Q: The target is the fructose-specific component phosphotransferase system IIB-like protein from Aureimonas.

Target sequence: MPISDDTIRVMAGAVMKLQAQLQAQDLLLRGLYAERALQRGTFPQEAAEEVLGLGASLPSDPEDFEGHERHLADVRAALNAFAMTLKAQLDEARV

Starting binder: DDDDDDDDIAKLVADFLKNYLSYDDPDLTFSDLKEYAKATISFLRALISILEENNDDDDFDDILEKLRQVLQGYEYRYQLLIRIN

Folding the sequences together gives this model.
Amino acid sequence: MPISDDTIRVMAGAVMKLQAQLQAQDLLLRGLYAERALQRGTFPQEAAEEVLGLGASLPSDPEDFEGHERHLADVRAALNAFAMTLKAQLDEARV
Amino acid sequence: DDDDDDDDIAKLVADFLKNYLSYDDPDLTFSDLKEYAKATISFLRALISILEENNDDDDFDDILEKLRQVLQGYEYRYQLLIRIN
């Protein structure tokens, strides 16, 4: 195997930067989705259902390698969690 | 002539980070963010595939697990990005 320790270190650094970016952008996306829902007058349950629908539309390919189904399940779980948080935020905003 | 595969992979990673994780461009648009997310997903899938093909004696199990977690995060974010409009 020709990949060196130096290349592995560069890849680990890239992973750390991408993970930090994901955290920052998750917070941004939560704010943008909530603002959009408020500007459009979308009910909290409807806004959550819109996000949940993205998980149902993800492609499923039975020819894929080991772990593919688990990966898709993890993506759907993340979308479900985002939807529940968005609904909670919008429910509070209604006061 | 230094066509070392290890150096090529390191350059690929470094070039991707420089080109797609920089926020220095004042003309960056929301459409650019969608394109960056798509490019990030494609890059991660290619890198994971290369490492899986070369994962003799499970040398890369730890970094592969982290890369798969990052890929899942970017795929989830991409779905949200394409719906924000």

A: The structures and binding effects discussed here may be plausible, but all are computed rather than measured.

Q: The first candidate carries Q72N and L80V. In helix 3, binder Gln72 touches target His71, Asp74 and Val75, while Leu80 sits among target Leu29, Tyr33, Leu79 and Phe82. What happens?

A: It is predicted to bind worse, so the starting design remains the baseline. No reliable pose emerges. Valine may be too short for that hydrophobic patch, though either edit could be responsible.

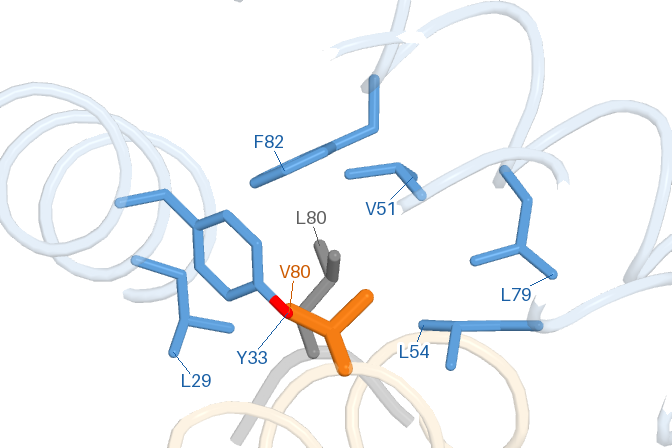
L80V near target Leu29, Tyr33, Leu79 and Phe82, with the old side chain gray, the new one orange and target residues blue. The close-ups each come from a single predicted structure, whose polar contacts are dashed; the text goes by what most predictions agree on, which may be fewer bonds.

Q: What about L17A, R68G and R77F? Binder Leu17, in helix 1, touches target Ala14. In helix 3, Arg68 grazes target His71, and Arg77 hydrogen-bonds to target Gln25.

A: The set is expected to reduce affinity, and the binder's placement is uncertain. Phenylalanine cannot make arginine's hydrogen bond, and glycine may weaken the helix.

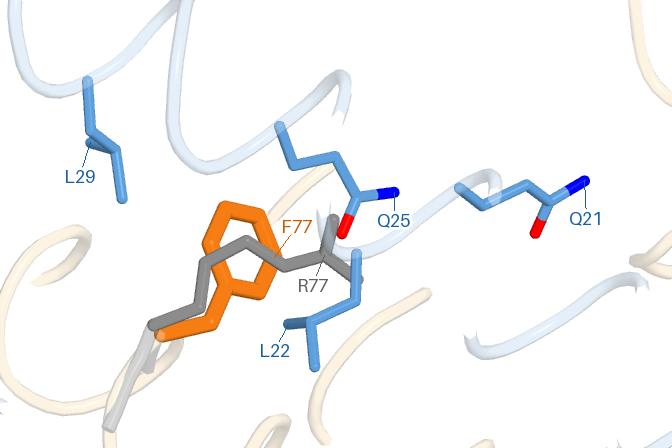
R77F beside target Gln25 and Leu29.

Q: And F16V, L21Y and R83F? Binder Phe16 brushes target Leu18, Leu21 rests against it, and Arg83 contacts target Arg36 and Leu54.

A: This candidate is inferior by the score and is dropped. Without a dependable pose, the cause stays unclear.

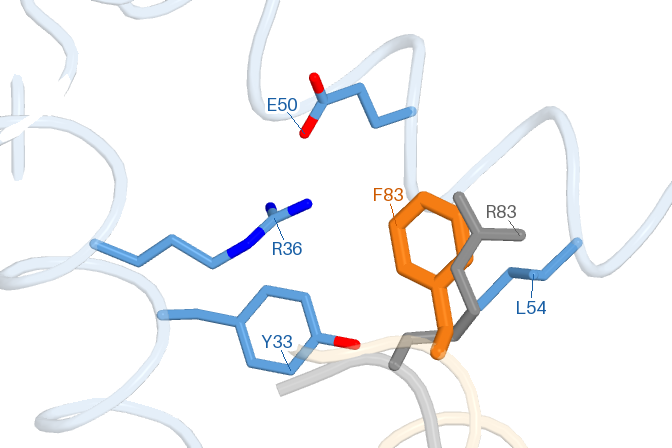
R83F near target Arg36, Glu50 and Leu54.

Q: How do R68E and L80H fare? They replace the binder arginine grazing target His71 and the leucine in the patch around target Tyr33.

A: Together they are predicted to be very harmful, again with no trustworthy pose. Polar histidine probably suits those greasy surroundings poorly, though the charge reversal may contribute.

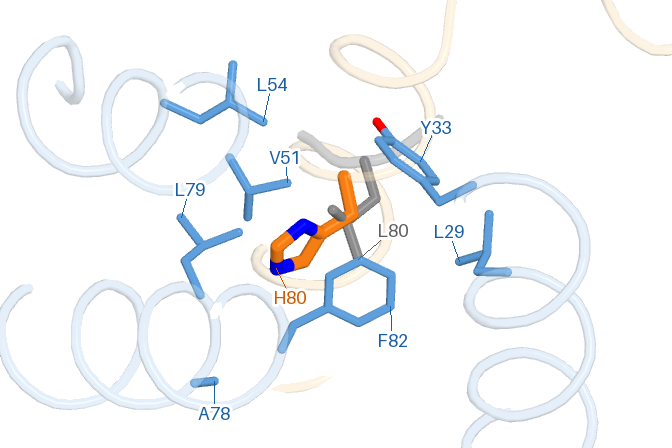
L80H laid onto the baseline's pose, among target Leu29, Tyr33, Leu79 and Phe82.

Q: Next come F60Y and Q72V in helix 3. Binder Phe60 lies against target Met1, Ile3 and Ile8, and Gln72 hydrogen-bonds to the backbone of target Asp74.

A: The pair is expected to enhance affinity greatly and becomes the baseline. Tyr60 keeps target Ile3 and Ile8 and adds a hydrogen bond to the Ile3 backbone. Val72 loses its predecessor's bond but still meets target His71, Asp74 and Val75. The hydroxyl may anchor the target's tail while valine supplies a compact nonpolar contact; their shares cannot be separated.

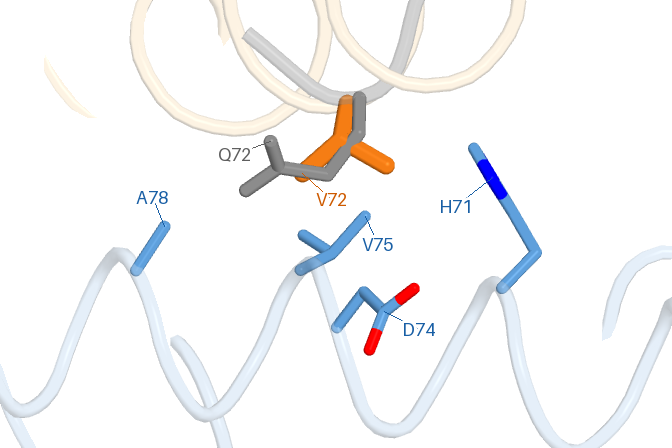
Q72V beside target His71, Asp74 and Val75.

Q: What do A10K and Q79L do? Binder Ala10, in helix 1, hardly reaches target Thr7, and Gln79, in helix 3, leans on target Leu58.

A: They are predicted to be helpful, and both join the baseline. Lys10 now lies against target Thr7, and binder Leu79 reaches target Leu54 as well as Leu58. Leucine plausibly suits these oily neighbours better than an amide does.

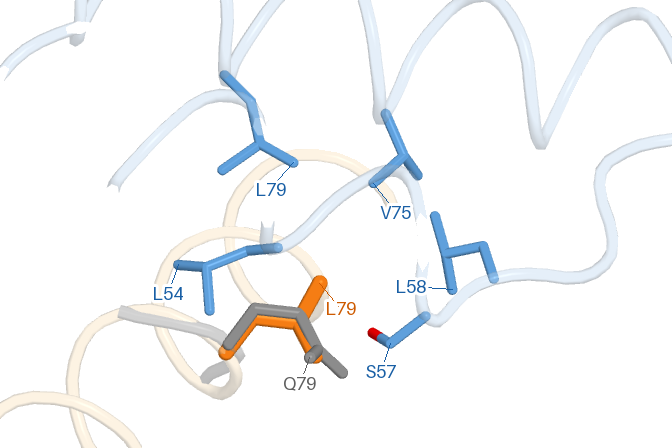
Q79L near target Leu54 and Leu58.

Q: Suppose the edits are D3T and L81A. Binder Asp3 skims target Met1, and Leu81 touches target Leu29.

A: They are predicted to be harmless, with no gain, so the baseline stays. Thr3 has no steady partner and Ala81 only grazes target Leu29, suggesting that both original contacts are peripheral.

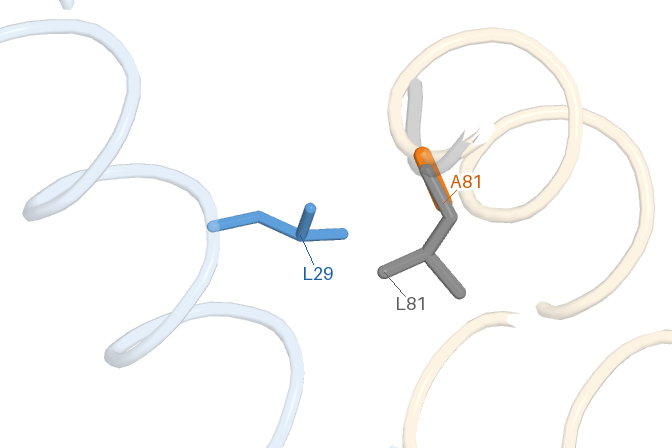
L81A beside target Leu29.

Q: What of D6G and K10Q in helix 1? Binder Asp6 hydrogen-bonds to target Ser4 and Thr7, and Lys10 rests on that threonine.

A: The candidate is predicted to bind worse. Gln10 gains hydrogen bonds to target Asp6 and Thr7, but Gly6 loses all the aspartate's bonds. That loss, or glycine's flexibility, probably outweighs the gain.

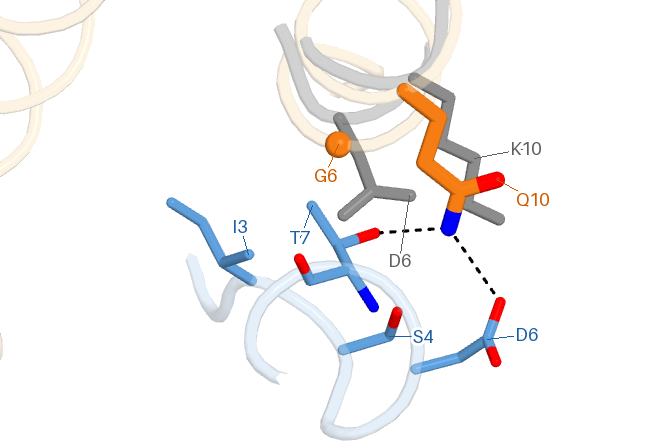
K10Q and D6G near target Ser4, Asp6 and Thr7.

Q: Consider Y20W, L47I and L80N. Binder Tyr20 touches target Lys17 and hydrogen-bonds to Gln21, Leu47 in helix 2 meets target Met11, and Leu80 fills its hydrophobic patch.

A: By the score, this is far inferior. Trp20 preserves the tyrosine's contacts, while Ile47 nearly loses target Met11. Asn80 retains only a backbone hydrogen bond to target Tyr33. Its lost packing is the likeliest cause, consistent with the valine and histidine candidates.

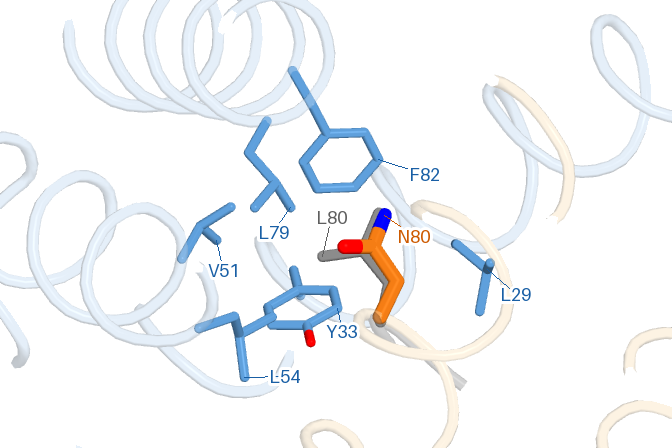
L80N among target Leu29, Tyr33, Val51, Leu79 and Phe82.

Q: And D2Y with Y74W? Binder Asp2 touches target Met1. Tyr74, in helix 3, lies on target Leu18 and Leu22 and hydrogen-bonds to the Leu18 backbone.

A: Expected affinity is about unchanged, and neither edit is kept. Tyr2 finds no lasting contact. Trp74 maintains the packing and the bond and also reaches target Gln21, so another aromatic hydrogen-bond donor seems acceptable here.

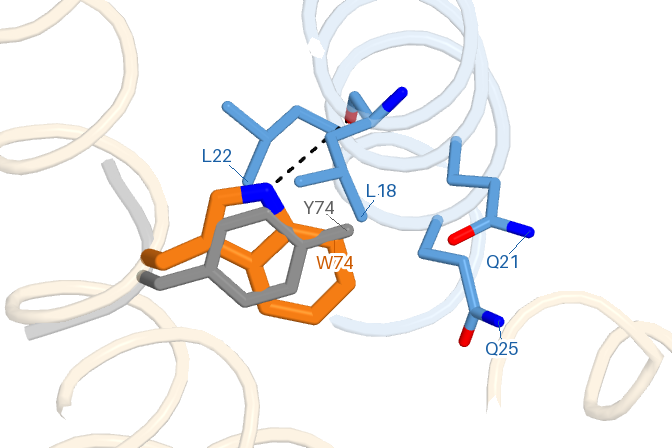
Y74W beside target Leu18, Gln21 and Leu22.

Q: How about F43D and L79Y? Binder Phe43, in helix 2, brushes target Leu18, and binder Leu79 touches target Leu54 and Leu58.

A: These are expected to reduce affinity. Asp43 makes no steady target contact, and Tyr79 trades target Leu54 for Pro59 and Val75. Binder Tyr74 also loses its hydrogen bond. The bulkier ring may shift the fit, or aspartate may disturb the binder's own packing.

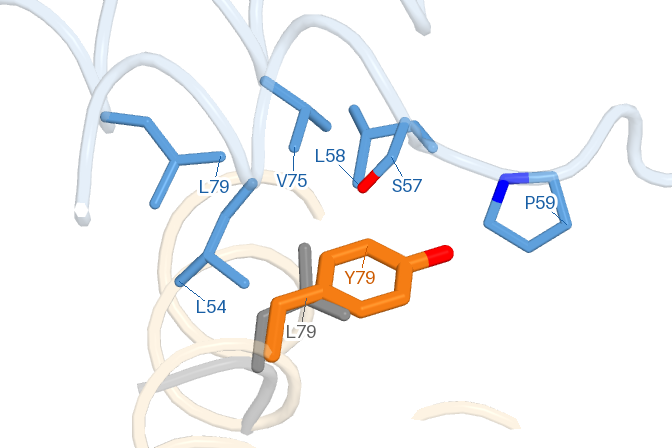
L79Y near target Leu54, Leu58, Pro59 and Val75.

Q: What follows from L47F and Y74F? Binder Leu47 sits against target Met11, and Tyr74 donates its hydrogen bond to the target Leu18 backbone.

A: The combination is predicted to be harmful. Both phenylalanines keep the packing partners, but Phe74 cannot form that bond. Since tryptophan keeps it and is tolerated, the donor probably matters, although extra bulk at binder position 47 could also hurt.

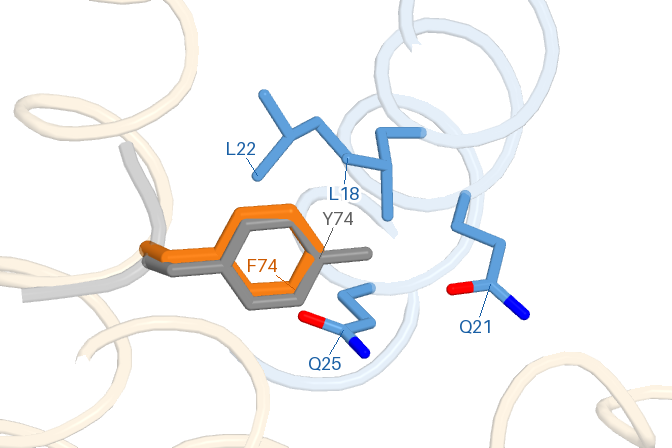
Y74F beside target Leu18 and Leu22.

Q: Now take D3E, Y36H and A37N. Binder Asp3 skims target Met1, while Tyr36 and Ala37, in helix 2, have no steady target partners.

A: This candidate is superior by the score and becomes the baseline. Glu3 remains marginal, but His36 hydrogen-bonds to target Gln21 and Asn37 to target Gln25. Binder Lys10 also gains a salt bridge with target Asp6. Pairing polar side chains with the two glutamines is a likely source of the gain.

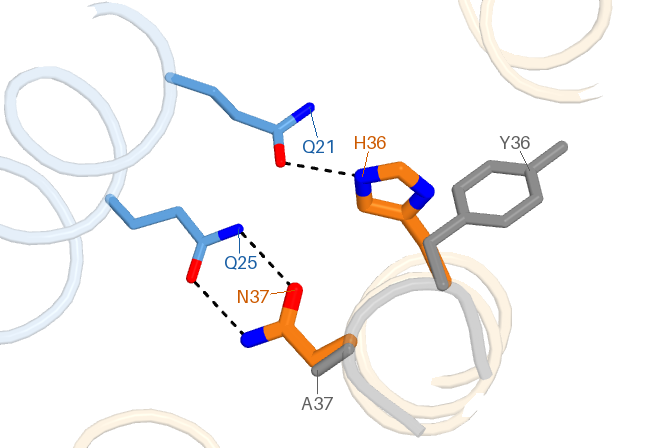
Y36H and A37N beside target Gln21 and Gln25.

Q: What about E3K, L51Q and K66E? Binder Glu3 and Lys66 lightly touch target Met1 and Val15, respectively, and Leu51, in helix 2, rests on target Met11.

A: Predicted binding is worse. Lys3 loses contact, Glu66 still grazes target Val15, and Gln51 leaves target Met11, only brushing Ile3. Losing nonpolar cover over the methionine may explain it, though two charges also flip.

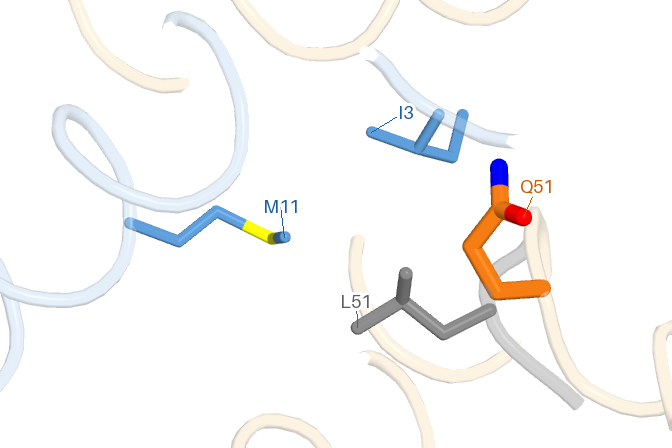
L51Q near target Ile3 and Met11.

Q: And E75T, Y76A and I84L in helix 3? Binder Glu75 hydrogen-bonds to target His71, Tyr76 covers target Ala78, Leu79 and Phe82, and Ile84 meets target Leu32 and Tyr33.

A: The score is about level, so the baseline stands. Thr75 exchanges the bond for contact with target Val75, Ala76 keeps only target Leu79, and Leu84 adds target Arg36. The contacts do not explain why losing the ring costs so little, unless gains offset it.

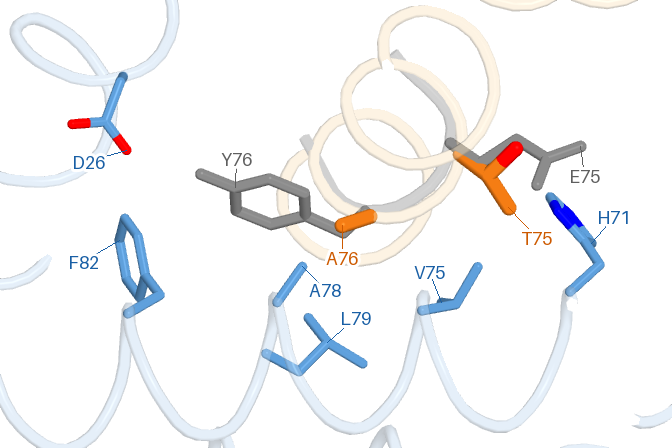
Y76A and E75T near target His71, Val75, Ala78, Leu79 and Phe82.

Q: How do I9V, L33V and R45M compare? Binder Ile9 touches target Ile3, Thr7 and Met11, Leu33 touches target Gln25, and Arg45 has no steady target contact.

A: They are predicted to be harmless but are not adopted. Val9 loses target Ile3, Val33 scarcely reaches target Gln25, and Met45 stays uninvolved. Binder Lys10's salt bridge disappears too, so these contacts seem individually modest.

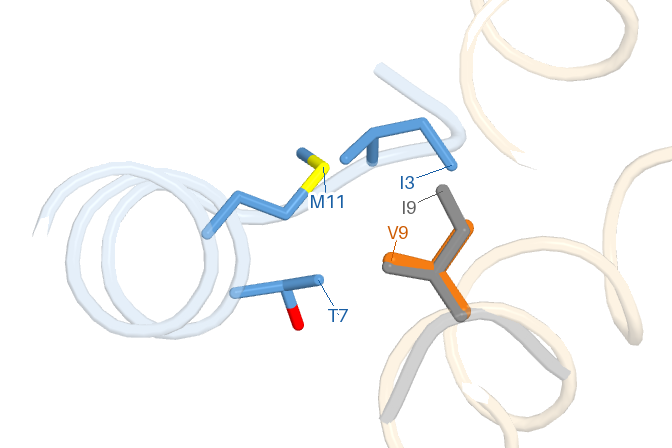
I9V near target Ile3, Thr7 and Met11.

Q: Which design is best overall?

A: The one carrying D3E, A10K, Y36H, A37N, Y60, Val72 and Leu79, the last three from F60Y, Q72V and Q79L. It is predicted to bind far better than the start, with a confidently modelled interface.

Final sequence: DDEDDDDDIKKLVADFLKNYLSYDDPDLTFSDLKEHNKATISFLRALISILEENNDDDDYDDILEKLRQVLVGYEYRYLLLIRIN

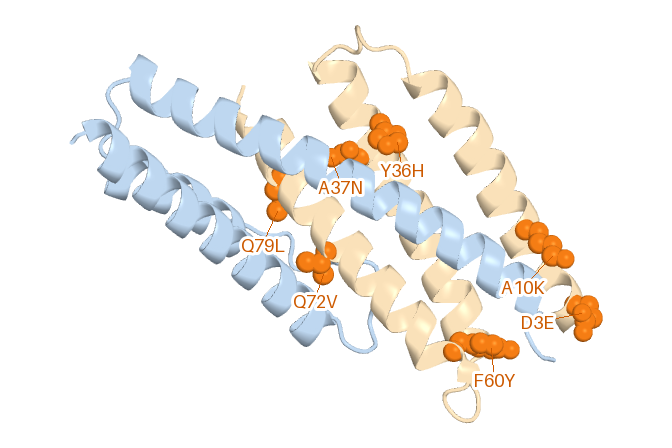
The final complex, with the target pale blue, the binder pale orange and side chains that differ from the start as orange spheres.

Q: What does this target want from a binder?

A: The predictions favor nonpolar packing bordered by hydrogen bonds, although every edit is judged in combination. On the binder, they favor Leu80 in the patch around target Leu29, Tyr33 and Phe82, Leu79 against target Leu54 and Leu58, compact Val72 by target Val75, and Leu47 and Leu51 over target Met11.

The favored polar contacts join binder Tyr60 to the target Ile3 backbone, an aromatic donor at binder position 74 to the target Leu18 backbone, binder Asp6 to target Ser4 and Thr7, and binder His36 and Asn37 to target Gln21 and Gln25.

Binder positions 9, 33, 76 and 81 appear to tolerate smaller residues. The predictions argue against shorter or polar replacements for binder Leu80, polar residues at 43 or 51, tyrosine at 79, glycine at 6 and removing the donor at 74.